The nanobody covers a mostly helical face of the THUMP domain from Photobacterium profundum ribosomal RNA large subunit methyltransferase K/L, along with a neighbouring strand and loop. Structures and outcomes here are computed, with each binding call reflecting how a prediction model rates the interface rather than any measurement.

Target: TAYRCCLWTRISSRIIQVLSEFTVRDDMDLYLGAAAINWTEYFSNATRIVVDFNGTNREIRNSQYGAMKVKDAIVDRFTKADLRRPNIDREQPDLRIHMRLSGEKGVLGLDM

Starting nanobody: EVQLVESGGGLVQAGGSLRLSCVASGITISDHIMAWYRQPPGNERDWVATIYEKYKLYADSVKGRFTVSRDNAKNTLYLQMNSLEPEDTATYYCWDYYYNIWGQGTLVTVSS

The two are predicted to dock like this:
């Protein structure tokens, strides 16, 4: 698939294709923000993925929990499309999904 | 025969307001994650707002100016757009998360 025009930004020493920026007040905001992306347009269920979640806030106090909520939204997209869920592979992922939470500001993107 | 039909678009001066409607047929949307997207001329489709039950989430670019709502009795999704700017010019689409279906779109043109 040809590269589409997206905002590219450097976070630390990484380059992130920003897909969405939204307010995260609680875990439902996090789920809904991630669910708004039609993930099947970006990768297939054969892609090995990992969710890297950085940061916490008052309601999302554990980044591993945050990563799980984003992963749930992604998996649910594939399940609702009647597709097998993509494999999670922390060691050798094909695609790294990045979520950064700074206070209530969430930035969700693809780590190229 | 599942269908989403948007309406309410048109030409409006900057600073003005419009209310878009999305009437659903063949499905009941009251407990669905529903969203509005927009596609500016010559650009890709961008997320605008999501609604699920009482939860509402907005892209940073429209927060405070746009309000998404739903009338379950009319099976209709709304987008109230206030303080419109020329950058809001786009074809606006409603989207049902569960069926992954789109309406035909309604054009909003904001002139200075």
């Amino acid at each position: 698939t040809a590269y589409r025009c997206c905002l590219w930004t450097r976070i630390s020493s990484r380059i992130i294709q920003v897909l969405s920026e939204f307010t995260v007040r609680d875990d439902m905001d996090l789920y809904l923000g991630a669910a708004a992306i039609n993930w099947t347009e970006y990768f297939s269920n054969a892609t090995r993925i990992v969710v890297d979640f950085n940061g916490t806030n008052r309601e999302i106090r554990n980044s591993q929990y945050g990563a799980m909520k984003v992963k749930d939204a992604i998996v649910d997209r594939f399940t609702k499309a009647d597709l097998r869920r993509p494999n999670i592979d922390r060691e050798q992922p094909d695609l790294r999904i990045h979520m950064r939470l700074s206070g209530e500001k969430g930035v969700l993107g693809l780590d190229m | 025969e599942v269908q989403l039909v948007e309406s309410g678009g048109g030409l409006v001066q900057a600073g003005g307001s419009l209310r878009l409607s999305c009437v659903a047929s063949g499905i009941t949307i009251s407990d669905h994650i529903m969203a509005w997207y927009r596609q500016p001329p010559g650009n890709e489709r961008d997320w605008v707002a999501t609604i699920y039950e009482k939860y509402k989430l907005y892209a940073d670019s429209v927060k405070g100016r746009f309000t998404v709502s739903r009338d379950n009795a009319k099976n209709t999704l709304y987008l109230q757009m206030n303080s419109l700017e020329p950058e809001d010019t786009a074809t606006y689409y409603c989207w049902d998360y569960y069926y992954n279906i789109w309406g035909q779109g309604t054009l909003v043109t904001v002139s200075s």

Both chains are numbered sequentially, without an antibody scheme. The binder's I33, Y52, Y55 and L57 gather around the target's L32. Its framework residues Y37 and W47 meet the target's A36, while CDR3 reaches the target's R77 and K80.

## Mutant 1: Y97D

Scored against the starting design, Y97D is predicted to bind better. The CDR3 tyrosine lies against the target's A35, R77 and K80, with a backbone hydrogen bond to R77. Aspartate keeps only the K80 contact but makes it a salt bridge, which plausibly suits this basic patch. Elsewhere, binder Y37 and Y55 gain hydrogen bonds to target R77 and D26 respectively, and binder L57 reaches target T23. This becomes the best design so far.

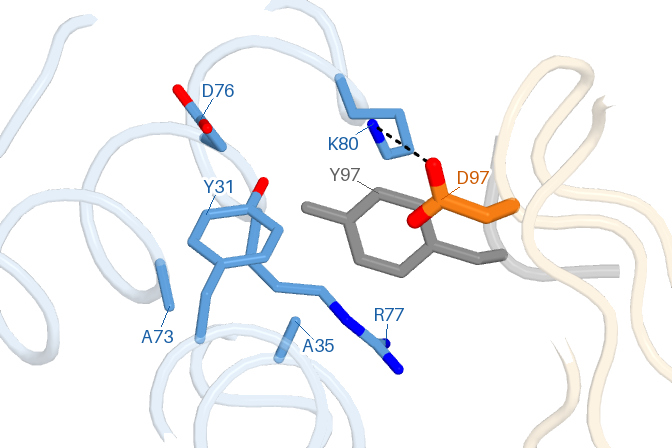
Y97D near the target's A35, R77 and K80, with the old side chain gray, the new one orange and target residues blue. The close-ups each come from a single predicted structure, whose polar contacts are dashed; the text counts only contacts that most of the models share.

## Mutant 2: I33L

I33L gives a far worse binder in the prediction. The CDR1 isoleucine rests on the target's L32, and with leucine the model cannot place the nanobody reliably. Both are equally large and hydrophobic, so the position of the branch may matter. I33 stays.

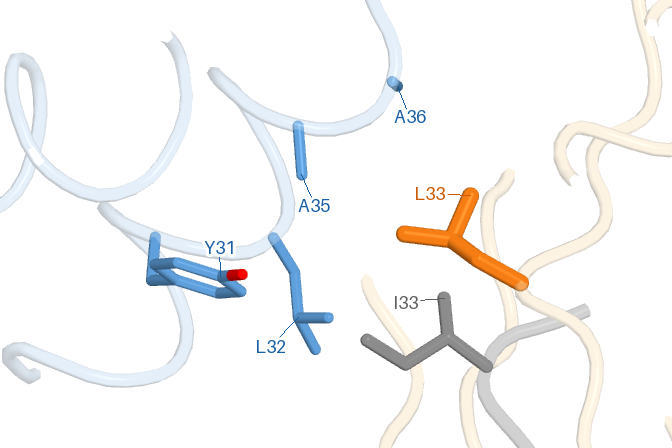
I33L with the target's Y31, L32, A35 and A36.

## Mutant 3: Y52L

The computed verdict on Y52L is reduced binding. In CDR2, the tyrosine covers the target's M28 and L32, whereas leucine only grazes L32 and seems too short to span the patch. Binder L57 also loses target T23. A new salt bridge from binder D60 to target K105 does not compensate, and Y52 is kept.

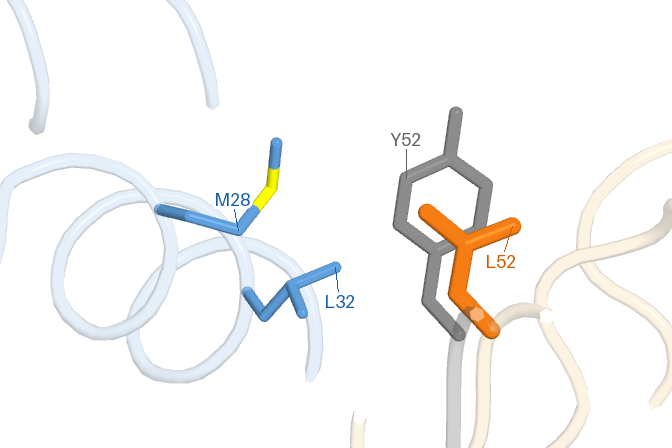
Y52L beside the target's M28 and L32.

## Mutant 4: L57F

According to the structural model, L57F sharply decreases binding. This CDR2 leucine sits between the target's strand (F22, T23) and helix (D29, L32). Phenylalanine yields no dependable pose, perhaps because a rigid ring fits that space badly. It is dropped.

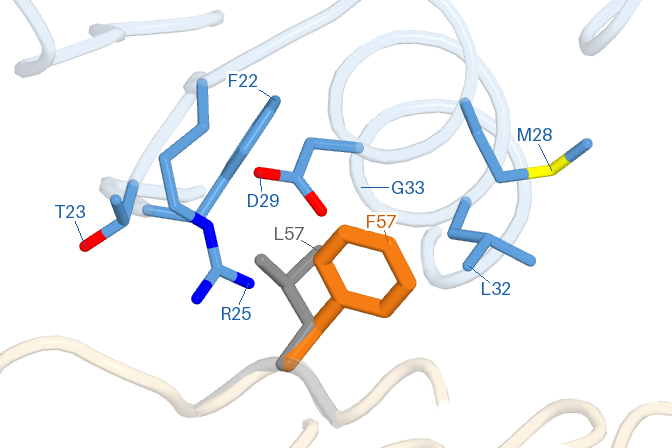
L57F laid onto the earlier design's pose, near the target's F22, T23, D29 and L32.

## Mutant 5: D97N

With D97N, the expected result is impaired binding. Asparagine trades the salt bridge to the target's K80 for a neutral hydrogen bond, and also bonds to R77 and the backbone of A35. Binder W95 and Y98 gain packing, but the contacts that Y37, Y55 and L57 picked up with Y97D disappear. Those losses may add to the cost of removing the charge. D97 stays.

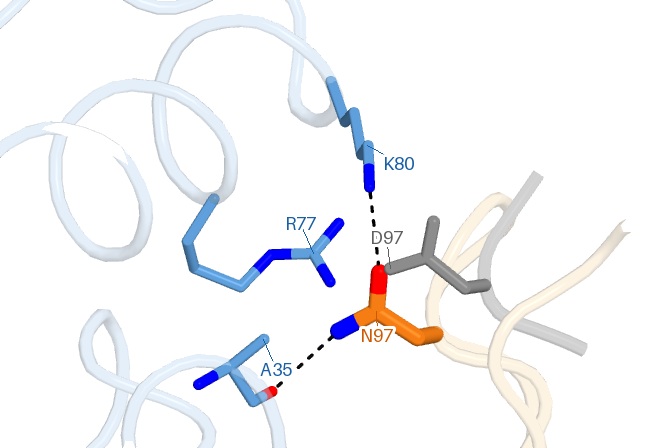
D97N with the target's A35, R77 and K80.

## Mutant 6: L57D

Against the best design so far, L57D is judged far worse in modelled binding, and no convincing complex emerges. A carboxylate here would replace hydrophobic packing on the target's F22 and L32 and sit near the like-charged D29, both probably costly. It is discarded.

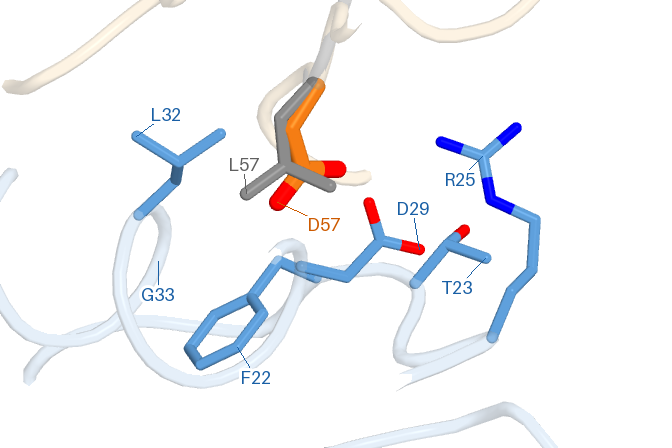
L57D placed on the earlier design's pose, among the target's F22, T23, D29 and L32.

## Mutant 7: N100R

N100R makes for a much weaker predicted binder. The CDR3 asparagine touches the target's K80, and with arginine the pose becomes uncertain. A long, positive side chain beside that lysine could cause repulsion or crowding, so N100 is retained.

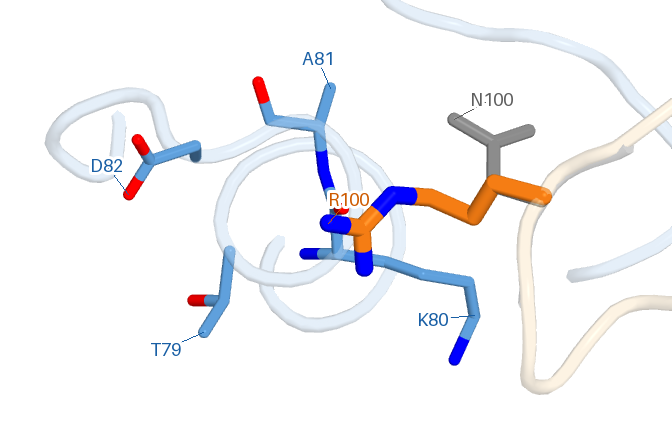
N100R overlaid on the earlier design's pose, near the target's T79, K80, A81 and D82.

## Mutant 8: Y52V

The model's verdict on Y52V is greatly reduced binding, with no trustworthy docking. Valine is shorter than leucine and presumably leaves even more of the target's M28 and L32 uncovered. Being hydrophobic is apparently not enough, and the change is dropped.

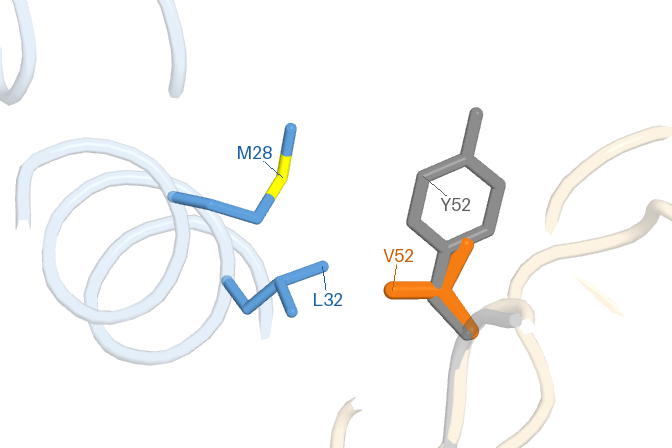
Y52V laid onto the earlier design's pose, with the target's M28 and L32.

## Mutant 9: Y52S

In the model, Y52S decreases binding severely, again leaving the pose unresolved. Serine offers a hydroxyl, as tyrosine does, but has no ring to lay over the target's M28 and L32. The series suggests that this position needs a broad packing surface. Y52 stays.

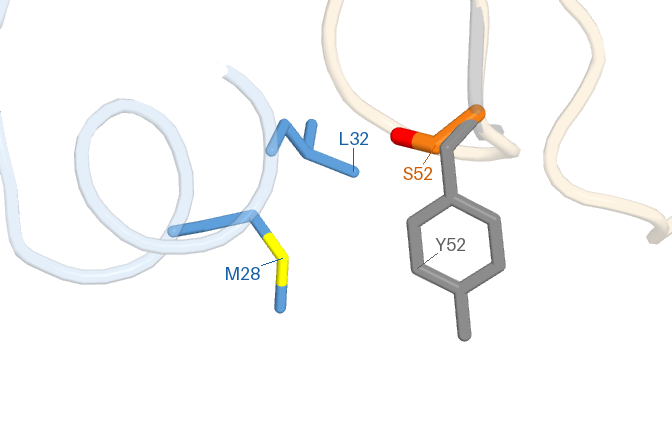
Y52S placed on the earlier design's pose, beside the target's M28 and L32.

## Mutant 10: L57T

After L57T, what follows is a large predicted loss of binding, and the nanobody has no well-defined placement. Threonine is shorter and more polar than leucine, and probably cannot bridge the target's F22 and L32. L57 is kept.

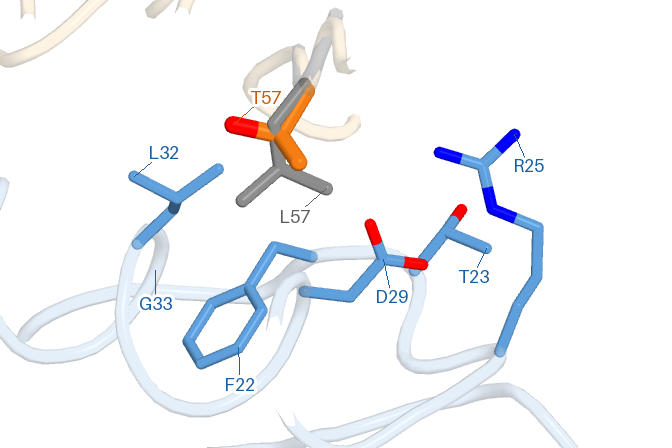
L57T overlaid on the earlier design's pose, near the target's F22, T23, D29 and L32.

## Mutant 11: Y58N

Compared with the best design so far, Y58N has about equivalent predicted binding. Either side chain at this CDR2 position only brushes the target's E21 and F22, which may explain the tolerance. Binder L57 loses target F22 and T23, while binder D60 gains a salt bridge to target K105. The change is not carried forward.

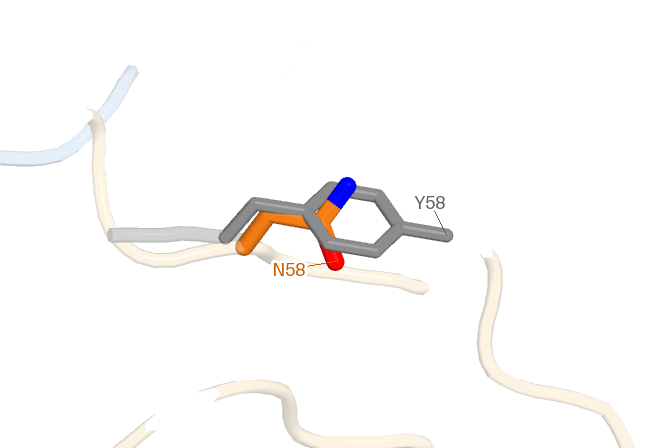
Y58N, with no target residue close enough to be drawn.

## Mutant 12: D97T

D97T brings essentially no change in computed binding. Threonine gives up the salt bridge to the target's K80 and makes a backbone hydrogen bond to R77. The contacts that binder Y37, Y55 and L57 gained with Y97D go, but binder W95 now lies on the target's A36, I37 and N38.

So the salt bridge appears replaceable. Asparagine causes similar shifts and fares worse, a difference the contacts don't clearly explain. D97 remains.

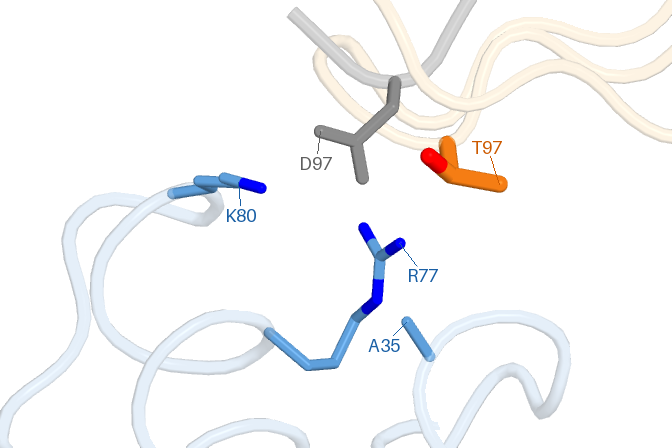
D97T with the target's A35, R77 and K80.

## Mutant 13: D97A

The prediction for D97A is heavily reduced binding, without a credible pose. Alanine can neither pair with the target's K80 nor make side-chain hydrogen bonds. Given the threonine result, this site may need polarity or some bulk more than charge itself. The change is rejected.

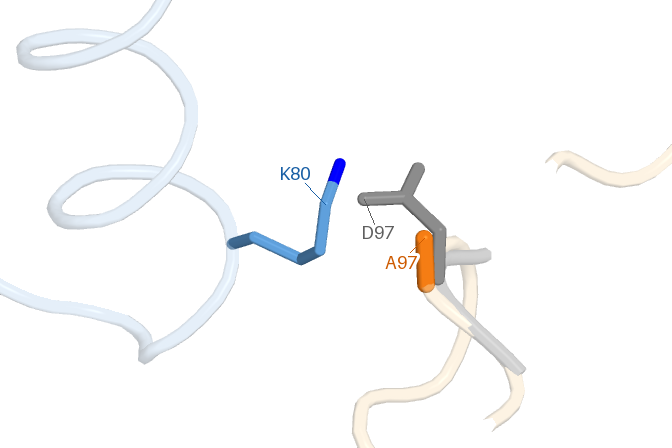
D97A laid onto the earlier design's pose, beside the target's K80.

## Mutant 14: L57Y

According to the model, L57Y strongly decreases binding, and no reliable arrangement is found. As with phenylalanine, the ring may be too bulky for the gap between the target's F22 and L32. Larger and smaller residues both do badly, which points to a close fit for leucine. It stays.

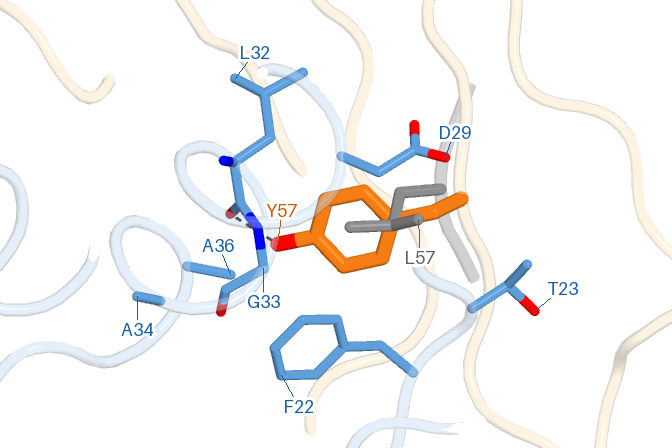
L57Y near the target's F22, T23, D29, L32 and G33.

## Mutant 15: Y55M

The computed consequence of Y55M is badly impaired binding. This CDR2 tyrosine hydrogen-bonds to the target's D26 and lies against D26, M28 and L32. Methionine lacks both the ring and the donor, so either loss could account for the uncertain pose. It is not kept.

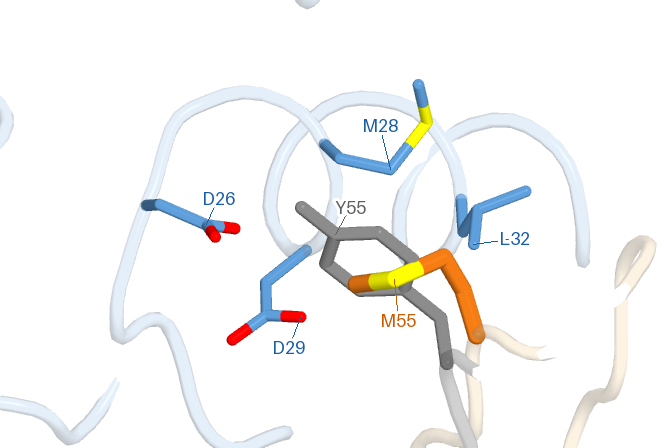
Y55M with the target's D26, M28, D29 and L32.

## Mutant 16: Y55F

Set against the best design so far, Y55F is predicted to bind far worse, and the model settles on no clear pose. Only the hydroxyl is removed, which suggests that the hydrogen bond to the target's D26 matters and that ring packing alone is insufficient. This change is dropped too.

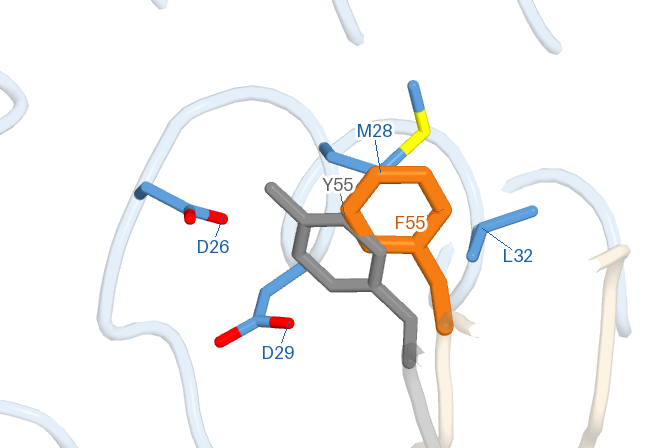
Y55F with the target's D26, M28, D29 and L32.

## Mutant 17: Y55H

Y55H gives a better binder in the prediction. Histidine keeps the hydrogen bond to the target's D26 and the packing on M28 and L32, consistent with a need for a ring that can donate. It no longer packs on D26, and binder L57 and D60 lose contact with target T23 and E21 respectively.

D60 and E21 are both acidic, so easing them apart might help, though they remain close. The contacts alone don't establish why histidine beats tyrosine. Y97D/Y55H is now the best design so far.

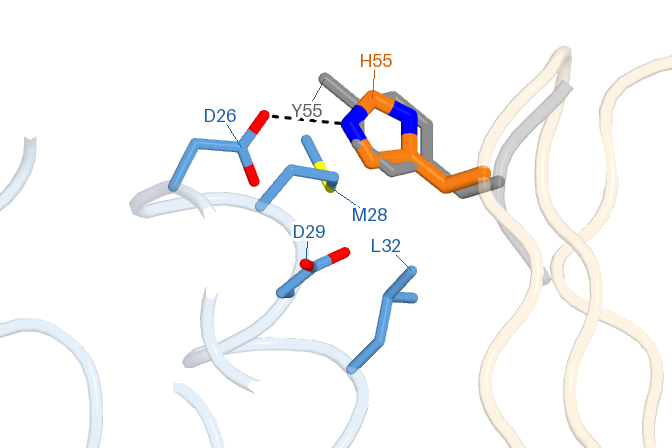
Y55H with the target's D26, M28, D29 and L32.

## Mutant 18: I33L

The modelled verdict on I33L, now in the Y97D/Y55H background, is greatly reduced binding. Isoleucine here touches the target's Y31 and L32, while leucine keeps only L32. Binder H55 loses its hydrogen bond to target D26, and binder D60 presses on target E21 again. The altered branching seems to disturb the wider interface, so I33 stays.

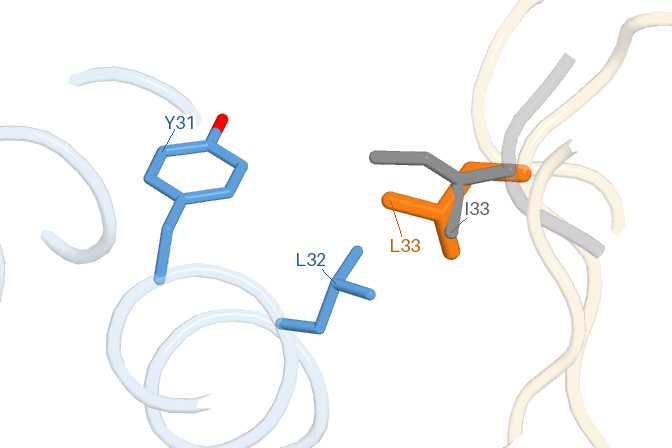
I33L beside the target's Y31 and L32.

## Mutant 19: K56T

The structural model has K56T decreasing binding. This CDR2 position bonds to the target's R25 through its backbone, and threonine preserves that. However, binder H55 loses its D26 hydrogen bond and L32 packing on the target, while binder L57 and D60 regain target T23 and E21. The cost is probably indirect, perhaps from a beta-branched residue shifting the loop. K56 is kept.

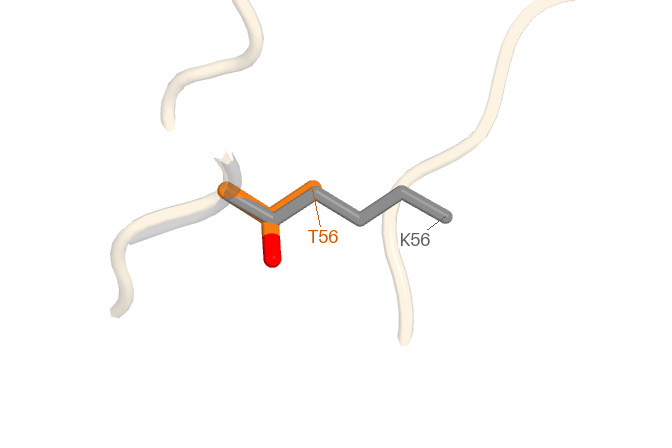
K56T, with no target residue near enough to be shown.

## The resulting design

The overall best is Y97D/Y55H. It is predicted to bind far better than the start, with moderate confidence in the modelled interface.

Final sequence: EVQLVESGGGLVQAGGSLRLSCVASGITISDHIMAWYRQPPGNERDWVATIYEKHKLYADSVKGRFTVSRDNAKNTLYLQMNSLEPEDTATYYCWDDYYNIWGQGTLVTVSS

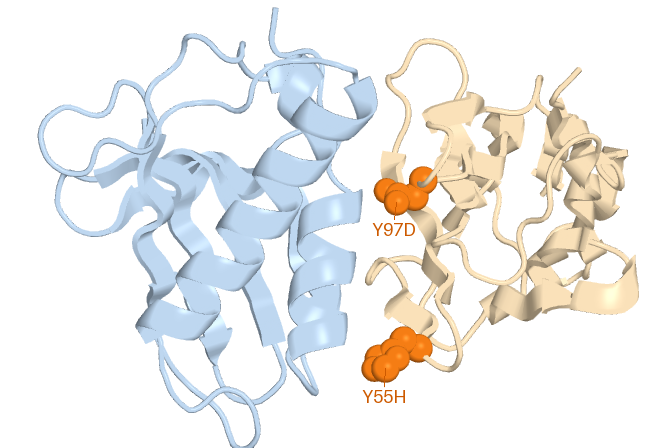
The whole final complex, with the target pale blue, the binder pale orange and the side chains that differ from the start as orange spheres.

## What this target wants

The predictions favor close-fitting cover of the target's M28, Y31 and L32: isoleucine at binder position 33, tyrosine's broad ring at 52 and leucine at 57. At 55 they favor a ring that can hydrogen-bond to the target's D26, with histidine ahead of tyrosine, and lysine is preferred to threonine next door at 56. Facing the target's R77 and K80, aspartate at 97 does well and threonine is comparable. Position 58 looks tolerant, and the framework contacts are untested.

The models argue against leucine at 33, smaller side chains at 52, purely hydrophobic ones at 55, and aromatic or short polar ones at 57. In CDR3, they disfavor alanine or asparagine at 97, and arginine at 100 beside the target's K80.